Scientist: What is the starting design, and how does it sit on its target?

Colleague: It is a nanobody against a VOC domain-containing protein from Eubacteriales. None of the designs here has been made or assayed, so the structures and outcomes are all predictions.

Scientist: Here are the sequences, numbered straight along each chain rather than by an antibody scheme.

Target: MIIGIDHVGIAVKNLEKTLSLHRDVLGLEVKRDIMNIEDQKMRNVLIKVGDSSFEIMEPTDPASAVAKYIEAKGEGVQHISLKVDNIEETIARFKEKGIIFTSEKPLQYGNVKVIFAHPKSTGGILFEFCERAE

Starting nanobody: QVQLVESGGGLVQPGGRLRLSCAASGFDFDDYDMQWYRQSPGTERELVAAIKPKGGRTDYGDSVKGRFTISRDNAKTTVYLEMNSLKPEDTATYYCSASTWMFLYWGRGTQVTVSS

Predicted complex (target, then binder):
């Protein structure tokens, strides 16, 4: 069952400029400072938005998924992550309803399981589903 | 499950040649840009070569232009790197990668050592 939005991933050309807009103009708090994510060829920052977050992503290399998003679609929302209470049940239920997942099993990152749905099956939007262990 | 498996690395003398292969599975290969990167200890991974999904436009790092050639065989879901006129500076771990606007995937790498 979907229980909320975990975060929204936003592809931008200039991380510091976008951070300044969100922090200084919109008055949002930084949840986690700028980090270099070498495996994804990007830098990101997490910005608290109520119980959710914005993930602002800037590419550091043309091979980055973020760079390719910007090349194809311009700056904007690259993905939306939805919190679920049970990822295995969610996968099974959504597969029956025609959702195409990009992997057979969720990936584990610490206390978080994640899986992505292919945009072809979700109206052109890249959805991530995540389950956080308490 | 996405897999990128590199092969063809090894020890070679300066001026020699090698051919790297990267076998891909678990994704729609025809839709992905494919790249070769390399990394020496203490450095960031650097682009060596890239090729567009349908075997169209290629791109190369400045230090390898004219010596290396990237190609892909979509029927075999495999990308290749032909390396000619190898130099000691080409010594590195070579990584295959696959990317779209959604994802960037990496292989485990294969070692190339150019040494007398």
């Amino acid at each position: 069952m979907i229980i909320g939005i975990d975060h929204v991933g936003i592809a931008v050309k200039n991380l510091e400029k976008t951070l300044s807009l969100h922090r200084d103009v919109l008055g949002l708090e930084v949840k986690r400072d700028i980090m270099n994510i070498e495996d994804q060829k990007m830098r990101n920052v997490l910005i608290k938005v109520g119980d959710s977050s914005f993930e602002i992503m800037e590419p550091t290399d043309p091979a980055s998924a973020v760079a390719k998003y910007i090349e194809a679609k311009g700056e904007g929302v690259q993905h939306i992550s939805l919190k679920v209470d049970n990822i295995e049940e969610t996968i099974a239920r959504f597969k029956e309803k025609g959702i195409i997942f990009t992997s057979e099993k969720p990936l584990q990152y610490g206390n978080v399981k994640v899986i992505f749905a292919h945009p072809k099956s979700t109206g052109g939007i890249l959805f991530e589903f995540c389950e956080r262990a308490e | 499950q996405v897999q990128l498996v590199e092969s063809g690395g090894g020890l070679v003398q300066p001026g020699g040649r090698l051919r790297l292969s990267c076998a891909a599975s678990g994704f729609d290969f025809d839709d992905y840009d494919m790249q070769w990167y390399r990394q020496s200890p203490g450095t960031e991974r650097e682009l060596v070569a890239a090729i567009k999904p349908k075997g169209g436009r290629t791109d190369y790092g400045d230090s390898v232009k004219g010596r290396f050639t990237i190609s892909r065989d979509n029927a075999k879901t495999t990308v290749y790197l032909e390396m000619n006129s190898l130099k000691p500076e080409d010594t590195a771990t070579y990584y295959c990668s696959a990317s779209t606007w959604m994802f960037l995937y990496w292989g485990r790498g294969t070692q190339v050592t150019v040494s007398s």

Colleague: CDR3 supplies much of the contact. Its W101 lies against the target's K68, Y69, K73, Q78, P119 and L126, and M102, F103 and L104 cover neighbouring surface. In CDR1, D33 forms a salt bridge with the target's K68. The framework joins in, with hydrogen bonds from Y37 to the target's D61, R45 to K41, and W106 to D39.

Scientist: What does the first step, S99G in CDR3, do?

Colleague: It is predicted to be severely damaging. The binder's S99 hydrogen-bonds to the backbone of the target's A63 and rests against K68. With glycine, no reliable binding pose emerges. Losing the hydroxyl and loosening the loop may both contribute.

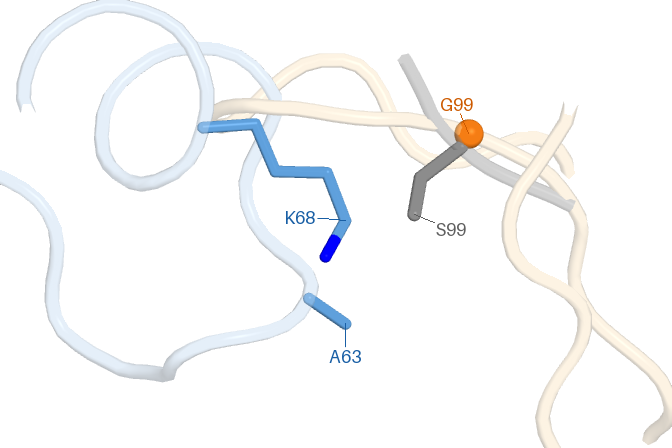
S99G overlaid on the earlier design's pose near target A63 and K68, with the old side chain gray, the new residue orange and the target blue. Throughout, dashed lines are the polar contacts of just the one model drawn; a bond that most other predictions lack is treated as absent in the text.

Scientist: And T100P, next along the loop?

Colleague: That gives a far poorer predicted binder. T100 only grazes the target's A65 and K68, yet the proline variant cannot be placed with confidence. Proline restricts the backbone and removes its amide hydrogen, which might disturb the loop.

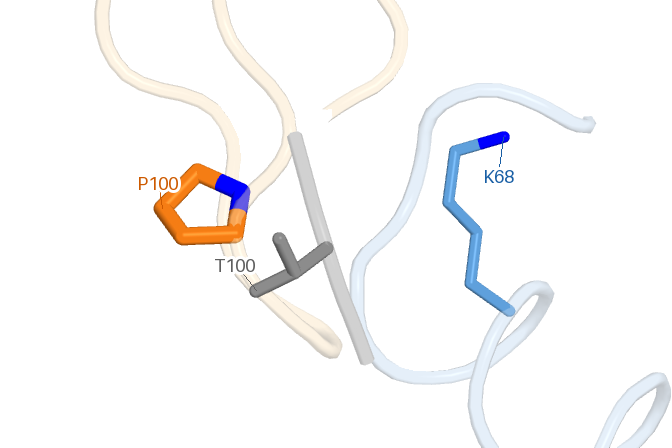
T100P overlaid on the earlier design's pose, beside target K68.

Scientist: How does Y32F in CDR1 fare?

Colleague: It is predicted to be advantageous, and this becomes the best design so far. The mutation removes a hydroxyl and keeps the ring. Neither residue makes lasting contact with the target, so the contacts don't explain the gain.

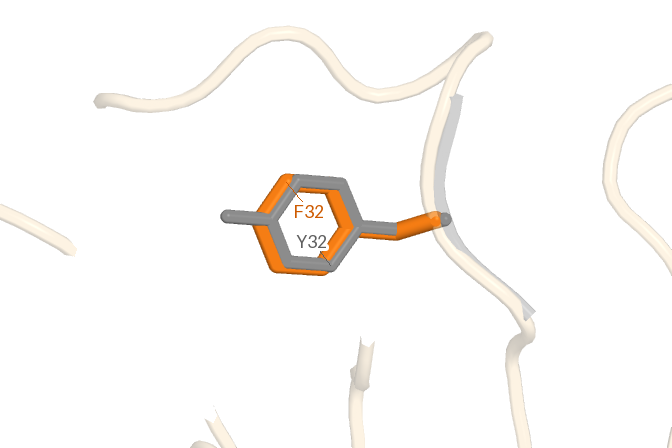
Y32F, with no target residue close enough to draw.

Scientist: Keeping F32, what about G26A, also in CDR1?

Colleague: It is predicted to be tolerated, with no real change, and is not carried forward. Neither glycine nor alanine engages the target steadily, and the loop seems to have room for a methyl group.

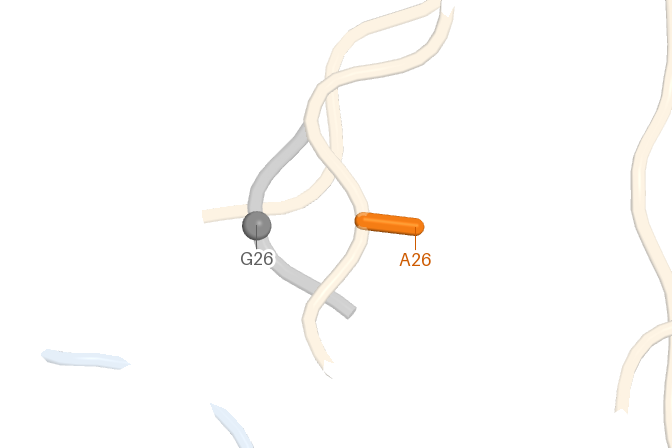
G26A, with no target residue within drawing range.

Scientist: What happens with L104M in CDR3?

Colleague: We get a better predicted binder, so M104 joins F32 in the best design so far. Leucine lies against the target's Q40 and K41, whereas methionine keeps K41 and reaches A63 and S64. Its unbranched, flexible chain probably follows this surface more closely. Elsewhere, the binder's R45 gains a backbone hydrogen bond to E38 and W106 settles against D39. The binder's Y37 loses contact with A63, and K52 loses its salt bridge with the target's E71.

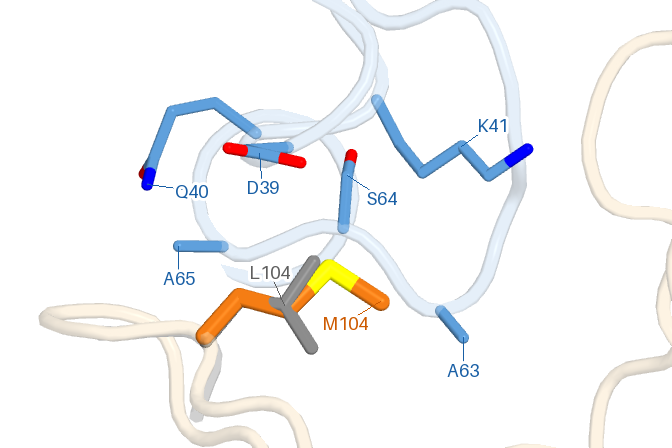
L104M among target D39, Q40, K41, A63, S64 and A65.

Scientist: And if that methionine changes, in M104S?

Colleague: The predicted damage is heavy. The methionine's contacts with the target's K41, A63 and S64 give way to a model with no dependable pose. Serine is presumably too short and polar to fill that space.

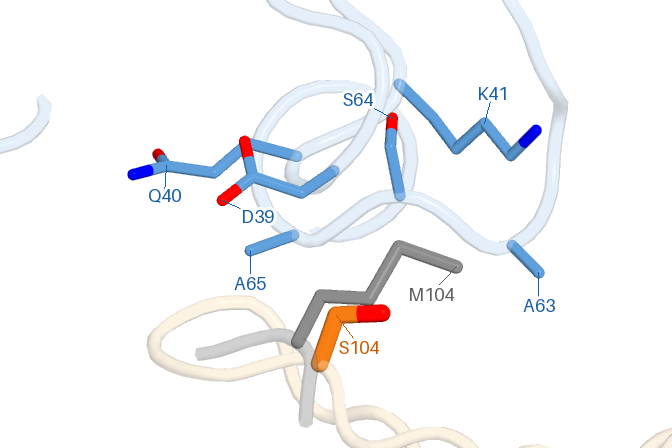
M104S near target K41, A63 and S64.

Scientist: What does the step T100N bring?

Colleague: It is predicted to be advantageous, and the best design so far now carries F32, N100 and M104. Asparagine brushes the target's A65 and K68 just as threonine does, and the binder's R45 loses its bond to E38, so the contacts offer no explanation. Asparagine is polar and unbranched at its beta carbon, which may suit the loop's shape.

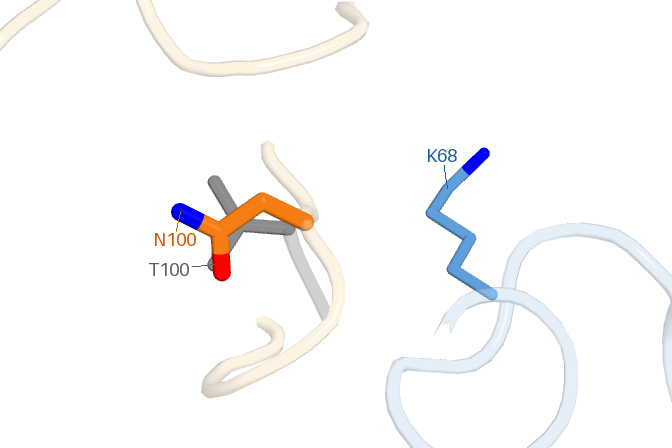
T100N beside target K68.

Scientist: On that background, how does M104H do?

Colleague: It makes a poorer predicted binder. Where methionine presses against the target's K41, A63 and S64, histidine only skims these and D39, Q40 and A65. The binder's E44 and R45 pick up hydrogen bonds to N36 and E38, while W106 loses its packing against D39. A rigid, polar ring seems to fit less snugly than a pliable chain.

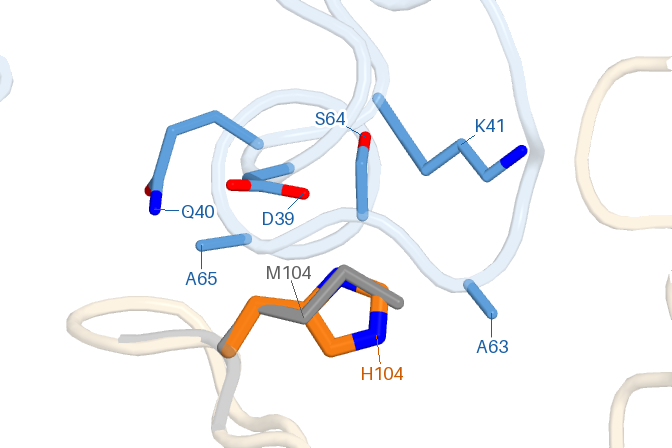
M104H near target K41, A63 and S64.

Scientist: What about R57K in CDR2?

Colleague: The prediction is neutral: the mutation is tolerated but not kept. It preserves the positive charge at a position where neither side chain has a stable contact with the target.

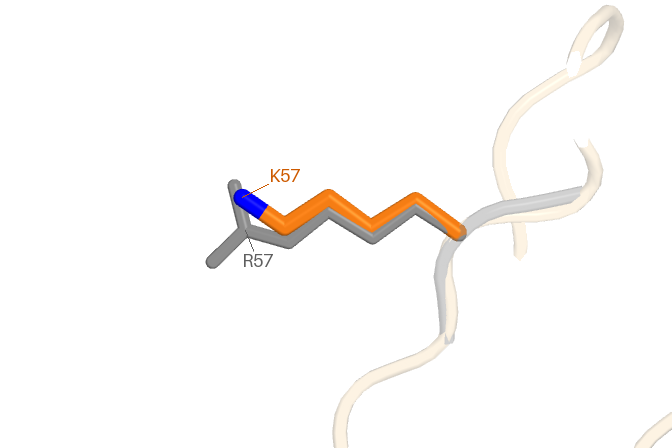
R57K, with no target residue near enough to show.

Scientist: And D33V, back in CDR1?

Colleague: That is predicted to be very damaging. Valine still touches the target's K68 but cannot form aspartate's salt bridge. The binder's K52 no longer sits close to K68, yet easing that like-charge encounter does not compensate. I infer that the negative charge at 33 matters more than contact alone.

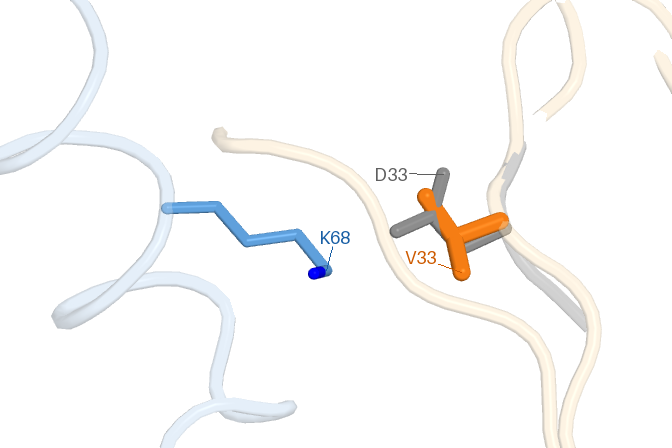
D33V beside target K68.

Scientist: What comes of F103S in CDR3?

Colleague: A poorer predicted binder. Phenylalanine lies against the target's T102 and F116, while serine scarcely reaches A65 and F116. Other contacts shift: the binder's V2, G26 and M102 meet the target's L107, E104 and T102 respectively, and S99 stops resting on K68. These apparently cannot replace the ring's nonpolar packing.

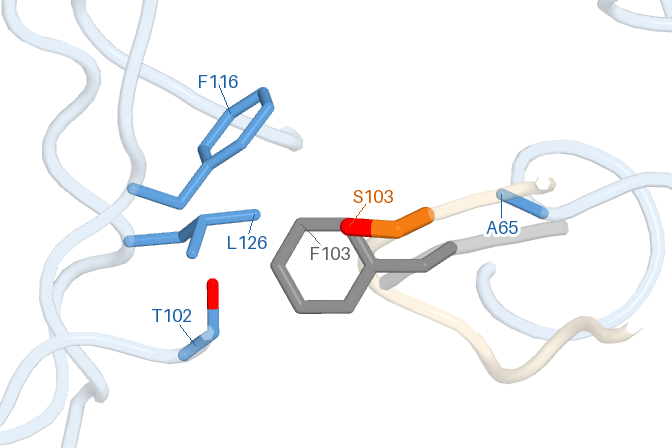
F103S near target A65, T102, F116 and L126.

Scientist: How does F103V compare with the best design so far?

Colleague: It too is predicted to be damaging. Valine keeps the contact with the target's F116 but loses T102, and new hydrogen bonds from the binder's E44 and R45 to N36 and E38 don't make up the difference. Being nonpolar seems insufficient without enough reach.

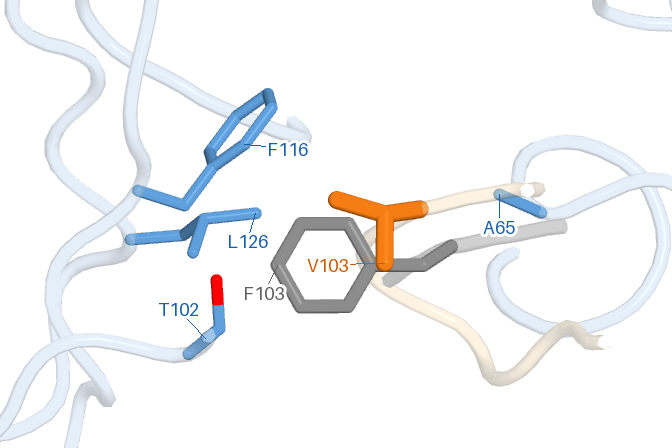
F103V near target A65, T102, F116 and L126.

Scientist: What about M104Y?

Colleague: Predicted binding is much poorer. Tyrosine keeps methionine's contacts with the target's K41, A63 and S64, and adds both packing and a backbone hydrogen bond with Q40, so the contacts don't account for the drop. Taken with histidine, it suggests that rings fit awkwardly here.

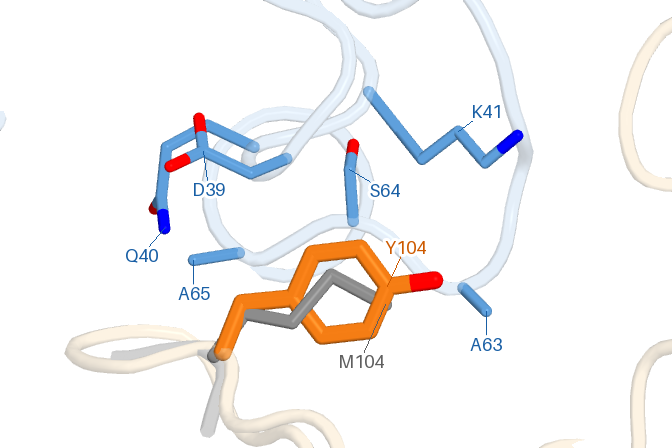
M104Y near target Q40, K41, A63 and S64.

Scientist: And S99E?

Colleague: The mutation is predicted to be strongly damaging. Serine bonds to the target's A63 backbone and touches K68, whereas glutamate leaves the pose uncertain. An acid near a lysine may look attractive, but glutamate is longer and cannot normally donate a hydrogen bond. Together with glycine, this points to a need for a small donor.

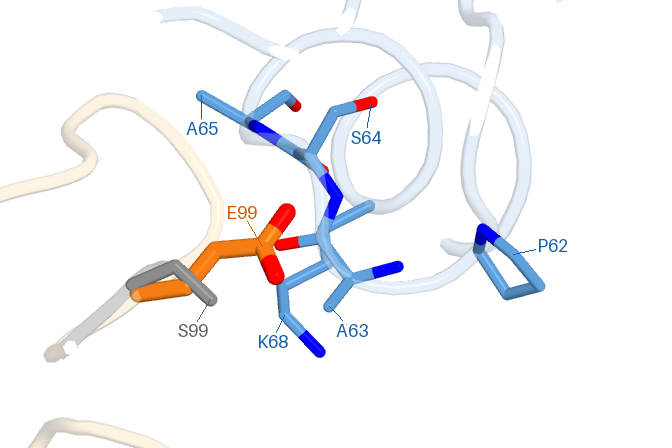
S99E overlaid on the earlier design's pose, near target P62, A63, S64, A65 and K68.

Scientist: What does F103Y do?

Colleague: It yields a poorer predicted binder. Tyrosine retains the target's T102 and F116 and adds L126, while the binder's W106 loses its packing against D39. The hydroxyl may be unwelcome on this largely nonpolar patch, though the contacts don't settle it.

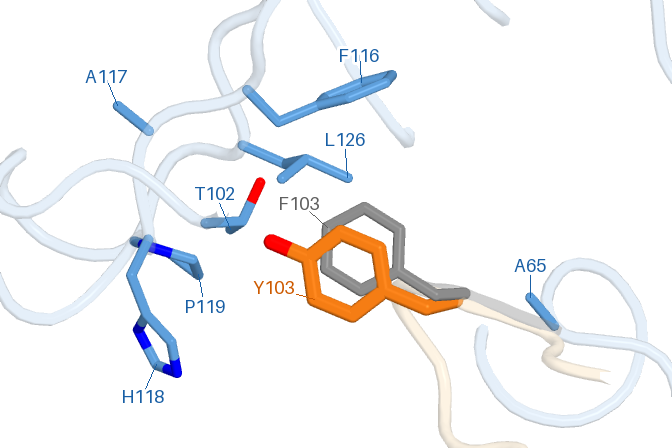
F103Y near target T102, F116, H118, P119 and L126.

Scientist: How does the step N100V turn out?

Colleague: It is predicted to do major damage. Asparagine has only glancing contact with the target's A65 and K68, but with valine no convincing pose is found. Threonine has almost valine's shape and supports a pose, so branching alone is an unlikely cause. Polarity is what threonine and asparagine share, and what valine and proline lack.

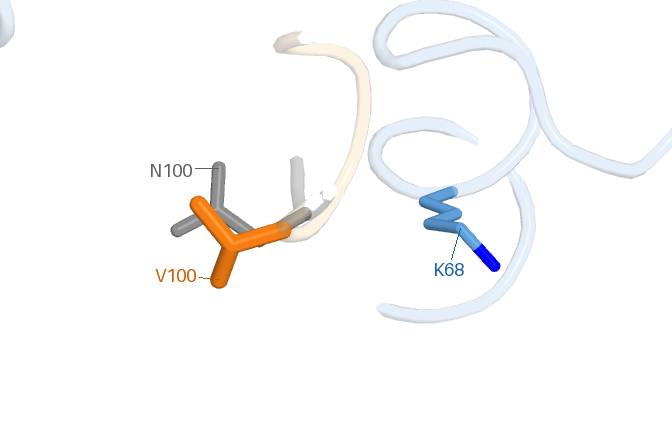
N100V overlaid on the earlier design's pose, beside target K68.

Scientist: What about W101Y in CDR3?

Colleague: The result is a poorer predicted binder. Tyrosine preserves the contacts with the target's K68, Y69 and K73 and the backbone hydrogen bond to Q78. It loses tryptophan's packing against Q78, P119 and L126, so the larger double ring is probably needed to span the site.

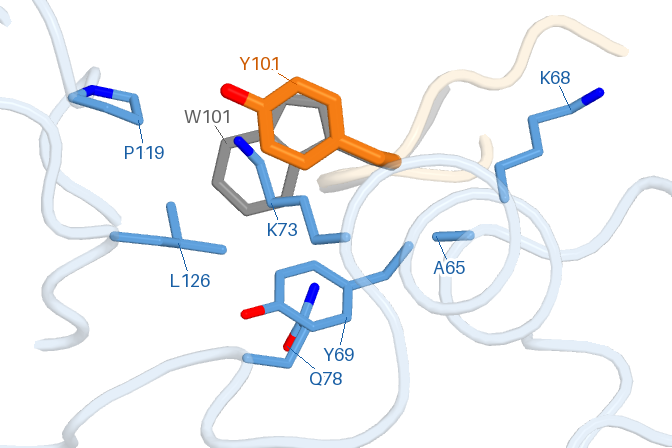
W101Y among target K68, Y69, K73, Q78, P119 and L126.

Scientist: And F103W?

Colleague: That is predicted to be damaging. Tryptophan keeps phenylalanine's contacts with the target's T102 and F116 and adds L126, so lost contact isn't the explanation. With smaller and larger replacements all faring worse, phenylalanine seems the closest match in size and shape.

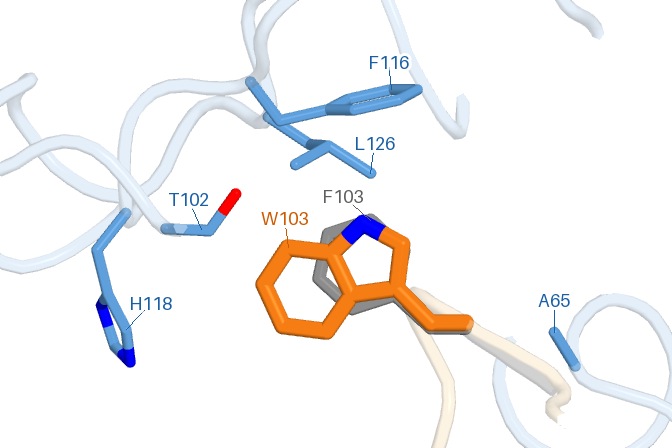
F103W near target T102, F116, H118 and L126.

Scientist: Which design is best overall?

Colleague: The one combining Y32F, T100N and L104M. It is a far better predicted binder than the start, and its interface is modelled with confidence.

Final nanobody: QVQLVESGGGLVQPGGRLRLSCAASGFDFDDFDMQWYRQSPGTERELVAAIKPKGGRTDYGDSVKGRFTISRDNAKTTVYLEMNSLKPEDTATYYCSASNWMFMYWGRGTQVTVSS

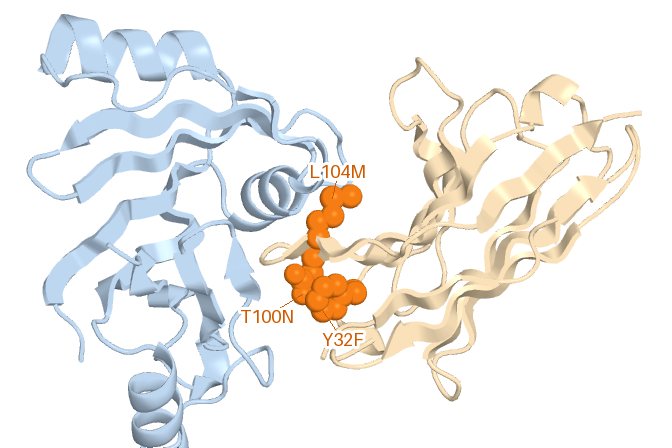
The final complex, with the target pale blue, the binder pale orange and the side chains that differ from the start as orange spheres.

Scientist: So what does this target want from a binder?

Colleague: The predictions favor a CDR3 with closely fitted nonpolar side chains. That means tryptophan at 101 spanning the target's surface from K68 to L126, phenylalanine at 103 against T102 and F116, and flexible methionine at 104 against K41, A63 and S64. They also favor aspartate at 33 to pair with the target's K68, and serine at 99 to bond with the A63 backbone. The binder's Q35, Y37, R45, M102 and W106 add contacts, though no mutation probes them. At the margins, polar asparagine is preferred at 100 and phenylalanine at 32.

The predictions argue against removing the charge at 33, putting glycine or glutamate at 99, or putting proline or valine at 100. They also disfavor shrinking 101, making 103 smaller or larger, and placing serine or a ring at 104. At 103 and 104, touching more of the target does not by itself make a better predicted binder.